Designing a nanobody against a helix-turn-helix protein

A largely helical surface that mixes acids, bases, amides and hydrophobic side chains poses an awkward chemical problem. A binder has to cover the greasy parts while finding partners for any polar groups it takes away from water. Here that surface belonged to a helix-turn-helix protein from Pseudomonadota, possibly one domain of a larger chain, and the binder was a nanobody.

Target sequence: MELITGAQIRMARGYLRWSIKDLSNKAAIGTTTIKRMESANGVPDIKTSILQKIRLTFEDQGIIFIPQNGAGPGVRLKNPLEADQV

Starting nanobody: QVQLQESGGGLVQPGGSLRLSCAASGSSFSGAIMGWYRQPPGKQREWVATISPRGNTIYADSVKGRFAISRDNAKNTVYLQMNDLKPEDTAVYYCNAAVDGRESWGQGTQVTVSS

All structures and binding effects described here were computed, and none was measured. Residues are numbered sequentially along each chain, rather than by an antibody scheme, and mutations always refer to the nanobody. Each variant was built on and compared with the reference, the best design up to that point.

1. A98→F in CDR3 ranked lower than the starting design. The alanine had only grazed target A27, A28 and K53, and with phenylalanine there was no reliable pose. The gap beside these residues was probably too tight for a ring.

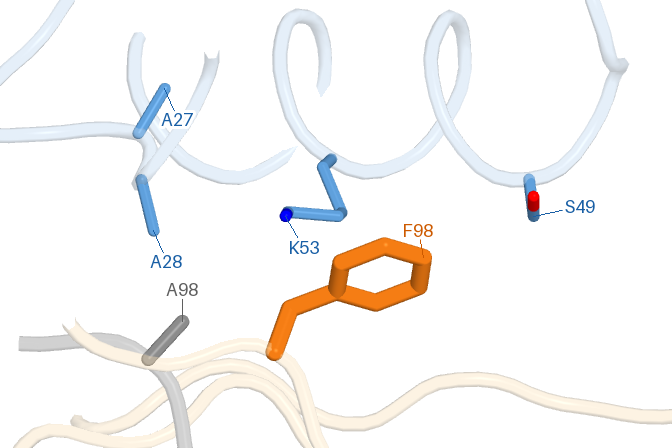
A98→F near target A27, A28, S49 and K53, with the old side chain in gray, the new one in orange and target residues in blue. In every panel, a dashed line is a polar contact in that particular model; the text goes by what most predictions agree on, which may be fewer bonds.

2. With G101→L, also in CDR3, the modelled interface deteriorated. The glycine had hydrogen-bonded to target N25, backbone to backbone, whereas the leucine variant could not be placed with confidence. A side chain may have hindered that close approach or the loop shape behind it.

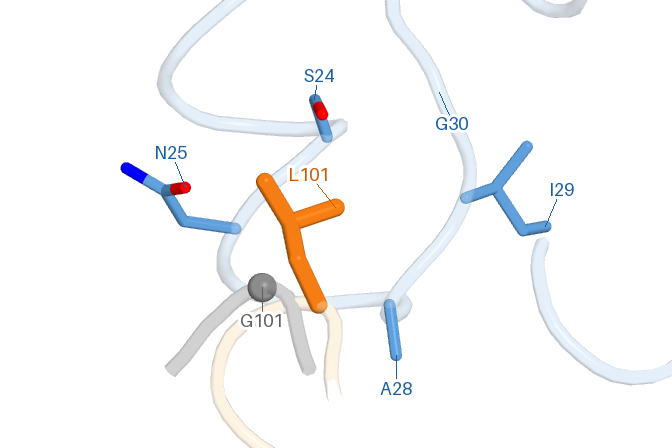
G101→L with target S24, N25, A28, I29 and G30.

3. I58→L in CDR2 and E103→D in CDR3 together ranked higher and became the reference. Position 58 kept target Q52 and L56 and traded target M1 for R55, while the shorter acid retained the salt bridge to target K53. Nanobody Y37 and T50 gained hydrogen bonds to target Q52, and nanobody S52 settled against target D60. Neither mutation could be credited alone.

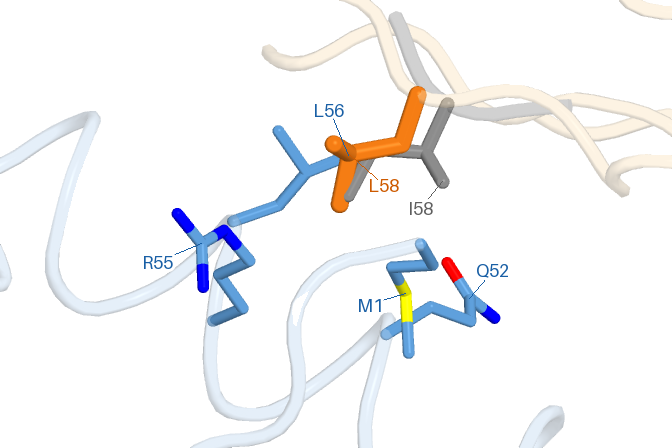
I58→L with target M1, Q52, R55 and L56.

4. L58→A improved the modelled interface again and was kept. Of leucine's partners, target Q52, R55 and L56, alanine held only Q52. The contacts just gained by nanobody Y37, T50 and S52 disappeared, while I33 in CDR1 came to rest on target A27. The contacts do not readily explain the gain, though a smaller side chain may have let the surfaces sit more comfortably.

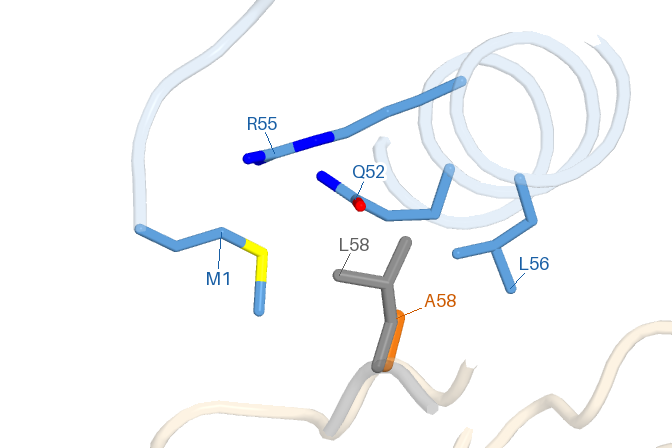
L58→A with target M1, Q52, R55 and L56.

5. Combining P53→A in CDR2 with D100→T in CDR3 ranked far lower. Position 53 stayed at the fringe of target D60. Position 100, previously brushing target N25, now hydrogen-bonded through its backbone to target Q61 in a different pose. Losing either proline's rigidity or the charge could have prompted the move.

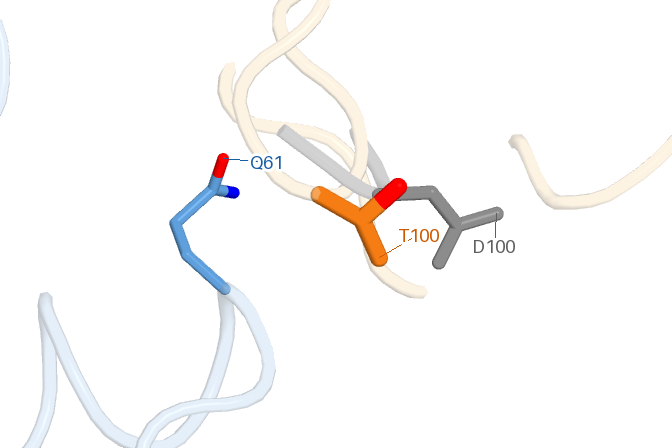
D100→T with target Q61, the old binder laid onto the new pose.

6. The modelled interface deteriorated sharply with the CDR3 pair A98→W and D103→S. Tryptophan pressed against target A28, which alanine had hardly reached, but serine gave up the salt bridge to target K53. The backbone bond from nanobody G101 to target N25 also went. Both crowding and the missing charge were plausible causes.

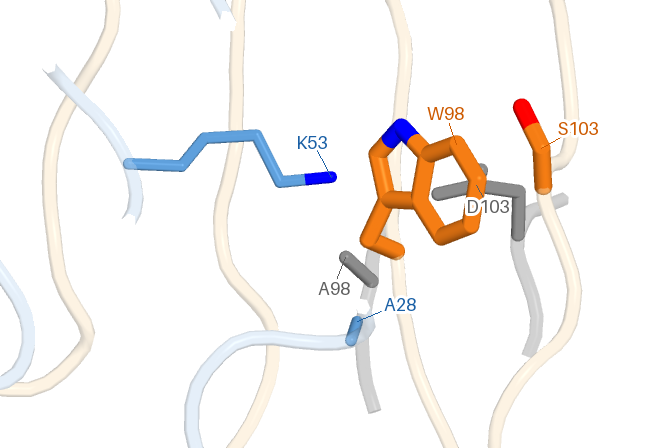
A98→W and D103→S with target A28 and K53.

7. Y59→F in CDR2 left the ranking about the same, and the reference stood. Tyrosine had only skimmed target M1, and phenylalanine made no persistent contact, so the hydroxyl appeared to matter little.

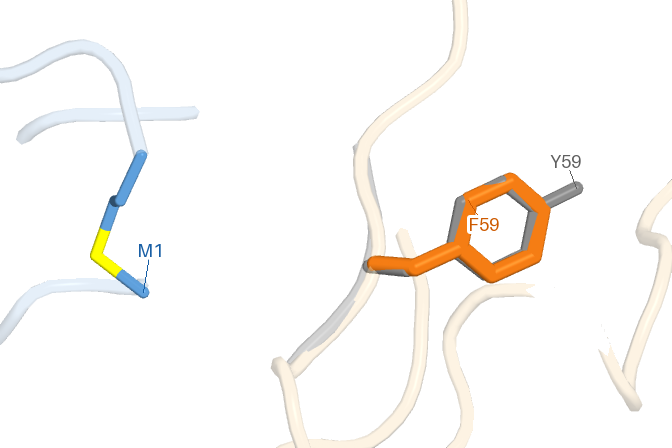
Y59→F with target M1.

8. R54→K in CDR2, paired with D103→E, ranked higher, making this the new reference. Lysine kept arginine's packing and backbone hydrogen bond with target D60 and added a bond to that residue's backbone. The restored glutamate still paired with target K53, against which nanobody I33 now packed. Both charges were preserved, so the benefit probably came from fit, through either mutation or both.

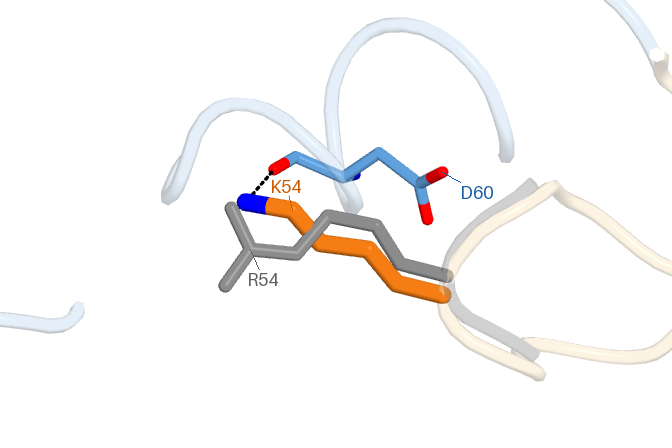
R54→K with target D60.

9. A much lower ranking followed P53→Y and K54→V in CDR2. Tyrosine, like proline, scarcely met target D60. Valine still lay against that aspartate but lacked the hydrogen bonds seen with lysine, and nanobody I33 lost target K53. Removing a positive charge near an acid may have hurt, as may reshaping the loop.

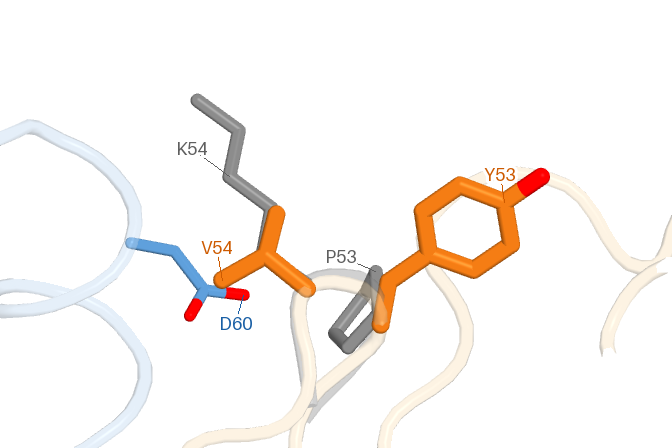
K54→V and P53→Y with target D60.

10. S52→D in CDR2 ranked far below the reference. Serine had hydrogen-bonded to target D60, and the aspartate variant had no dependable pose. Replacing a hydroxyl donor with a carboxylate probably turned attraction into repulsion.

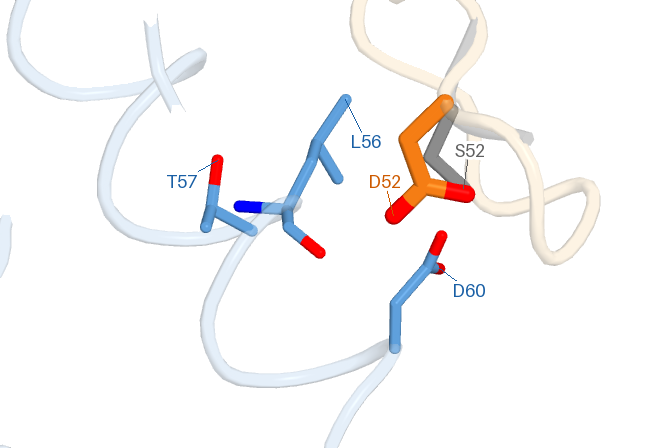
S52→D with target L56, T57 and D60, the variant laid onto the earlier design's pose.

11. With A98→G the modelled interface improved, and the mutation was carried forward. Alanine's faint contacts with target A27, A28 and K53 dwindled to a faint one with A28. No new bond explained the gain, but extra room or backbone freedom would fit the earlier result with phenylalanine.

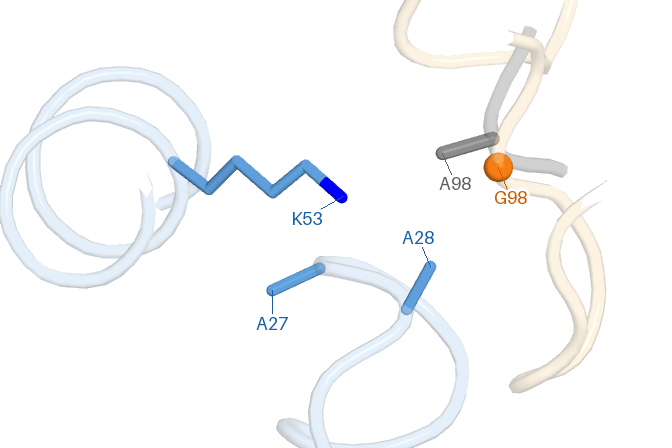
A98→G with target A27, A28 and K53.

12. I33→Y in CDR1 plus E103→D ranked far lower. Tyrosine kept isoleucine's contact with target K53 and added packing and a hydrogen bond with target T57. The salt bridge from position 103 survived, but nanobody G101 lost its backbone bond to target N25. Aspartate had been present in earlier references, which cast suspicion on the bulky ring without isolating it.

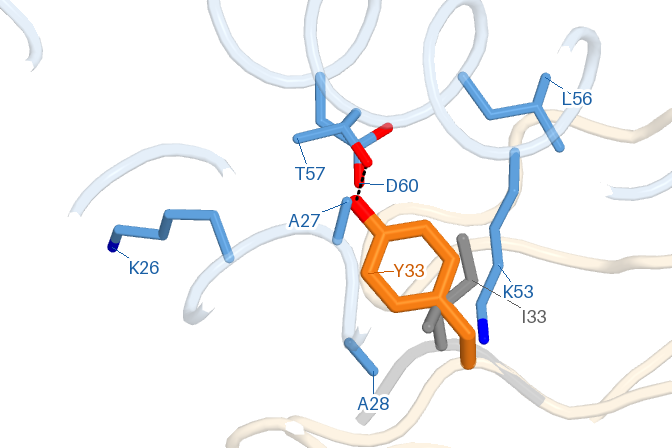
I33→Y with target K26, A27, A28, K53, L56, T57 and D60.

13. The modelled interface deteriorated with E103→I. The salt bridge to target K53 gave way to glancing contacts with target A28 and K53. This single mutation suggested that the lysine was better served by an acid than by a hydrophobic neighbour.

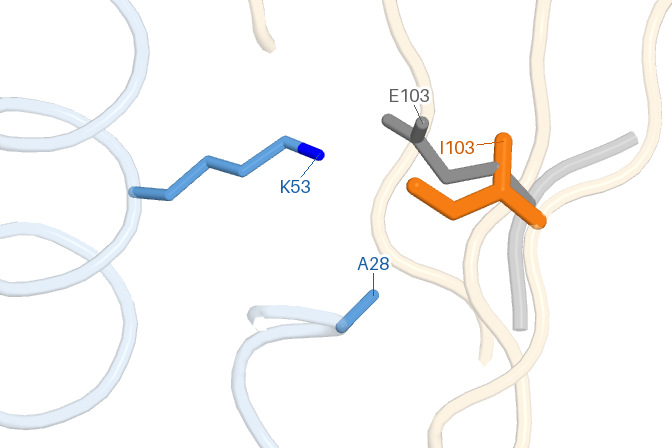
E103→I with target A28 and K53.

14. S52→Y caused a large drop in rank. Serine's hydrogen bond to target D60 was replaced by an uncertain pose. Tyrosine also has a hydroxyl, but carries it on a long, rigid ring, so this position seemed to need small size as well as a donor.

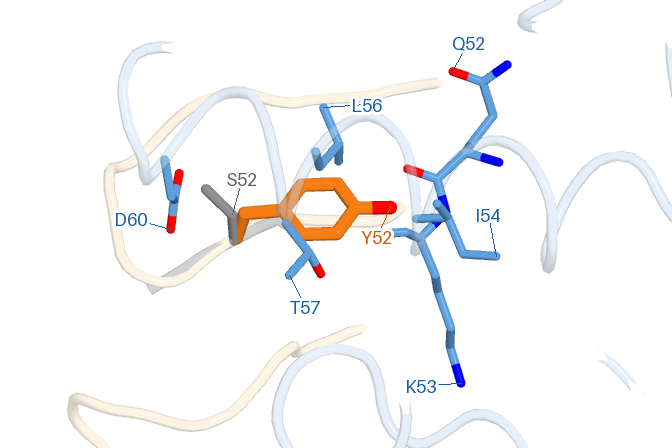
S52→Y with target Q52, K53, I54, L56, T57 and D60, the variant laid onto the earlier design's pose.

15. T50→Q in CDR2 together with G101→S ranked lower. Glutamine exchanged threonine's packing on target L56 for a hydrogen bond to the backbone of target S49. Serine bonded to target S24 and N25 in place of glycine's backbone pairing. These exposed polar bonds, competing with water, perhaps could not repay what was lost.

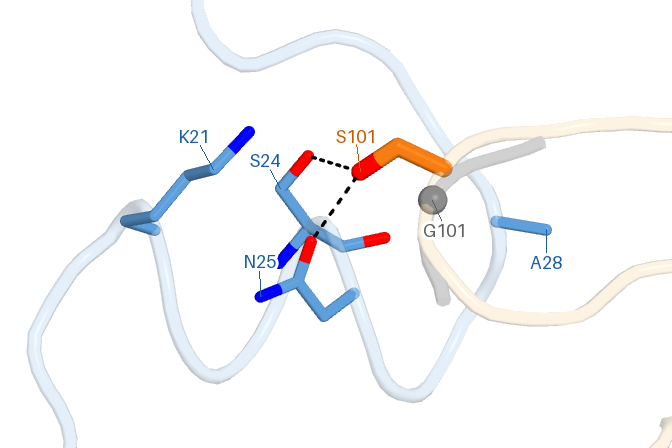
G101→S with target K21, S24, N25 and A28.

16. Under T57→A and A58→L, both in CDR2, the modelled interface deteriorated markedly. Nanobody position 57 remained at the edge of target L56. Leucine added target R55 to the Q52 and L56 contacts that alanine had by then. The result agreed with the earlier preference for alanine at 58, although losing threonine may also have contributed.

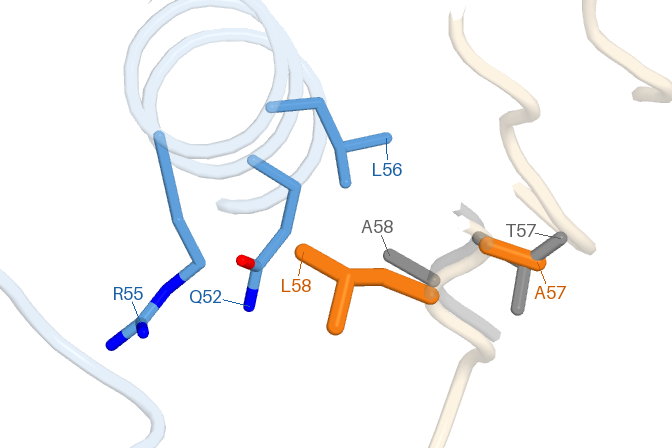
A58→L and T57→A with target Q52, R55 and L56.

17. N56→D in CDR2 ranked far lower. Asparagine had hydrogen-bonded to target D60, whereas aspartate put a negative charge close to target E59 and D60. The two side chains are almost the same shape, pointing to repulsion and the lost donor as the likely causes.

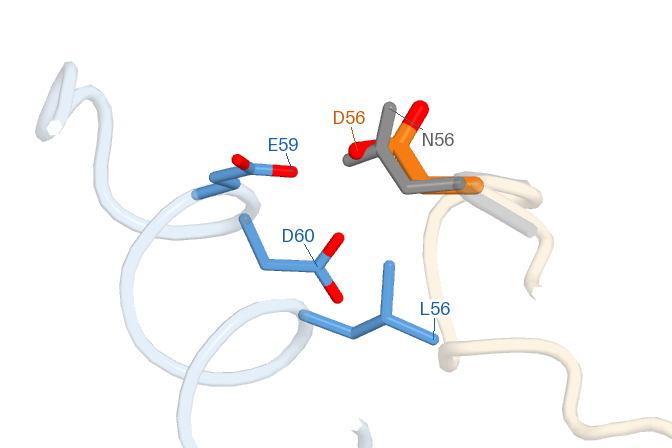
N56→D with target L56, E59 and D60.

18. S52→D combined with G98→V also fell far down the ranking. Serine had bonded to target D60 and glycine had lain lightly beside target A28, but the variant yielded no trustworthy pose. S52→D had already done this alone, so little could be learned about valine.

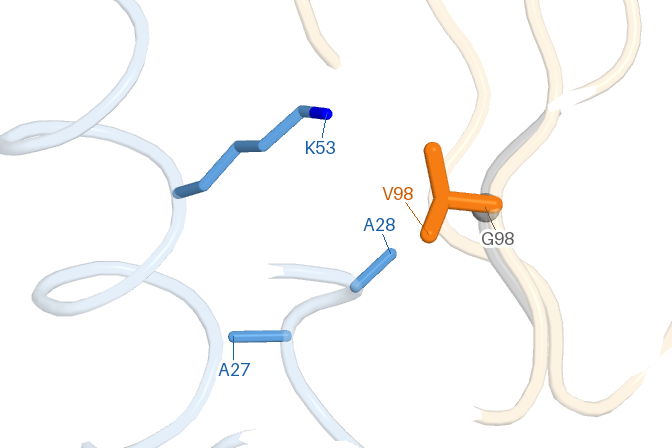
G98→V with target A27, A28 and K53, the variant laid onto the earlier design's pose.

19. I33→E with G98→V ranked far lower. Isoleucine had packed against target K53, with the glycine just reaching target A28. Although glutamate might in principle pair with that lysine, no convincing pose emerged. Lost hydrophobic packing, crowding at 98 or both could have been responsible.

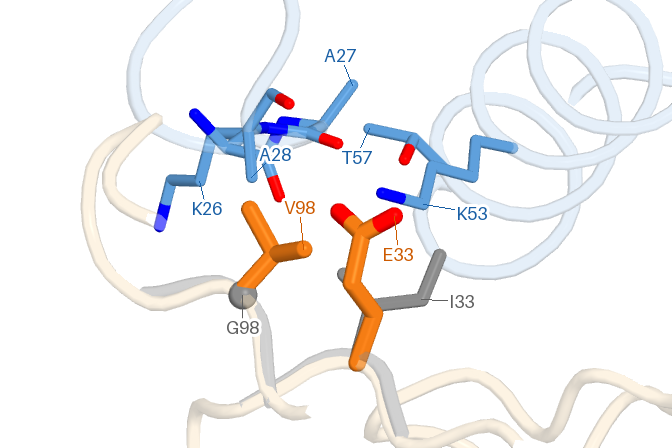
I33→E and G98→V with target K26, A27, A28, K53 and T57, the variant laid onto the earlier design's pose.

The best design overall was variant 11, which carried R54→K, I58→A and A98→G. It ranked far higher than the start, and its interface was predicted with confidence.

Final nanobody: QVQLQESGGGLVQPGGSLRLSCAASGSSFSGAIMGWYRQPPGKQREWVATISPKGNTAYADSVKGRFAISRDNAKNTVYLQMNDLKPEDTAVYYCNAGVDGRESWGQGTQVTVSS

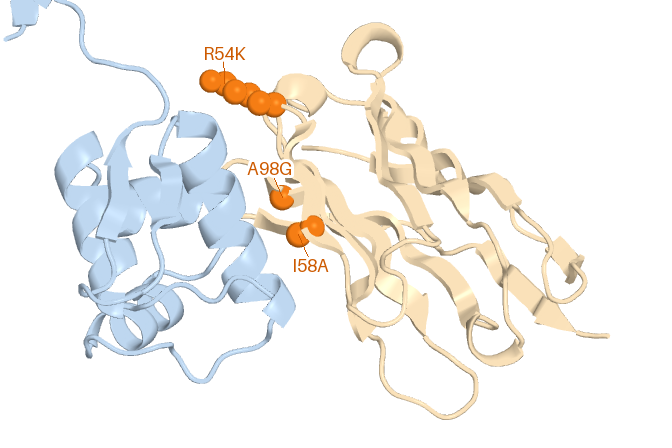
The final complex, with the target in pale blue, the nanobody in pale orange and side chains that differ from the start as orange spheres.

For this target, the predictions favored hydrogen-bond donors around its D60: a small serine at nanobody position 52, a neutral asparagine at 56 and a lysine at 54, which also bonded through its backbone. Target K53 was best served by an acid at nanobody 103, with I33 packed alongside. Glycine suited CDR3 both at 101, where it met the backbone of target N25, and at 98, where it probably left room near target A28.

Between these polar anchors, nanobody T50 and a small A58 covered target L56, with A58 also reaching target Q52. Framework Y37 rested on target S49, and W47 on target T48, S49 and Q52, though neither was mutated. The predictions argued against acids facing target E59 and D60, bulky side chains at nanobody 52, 98 or 101, and removing the charge at 103. Variants that replaced P53 or I33 also fared badly, but always alongside another mutation. Extra contacts offered no assurance of better predicted binding, particularly when existing anchors were lost along the way.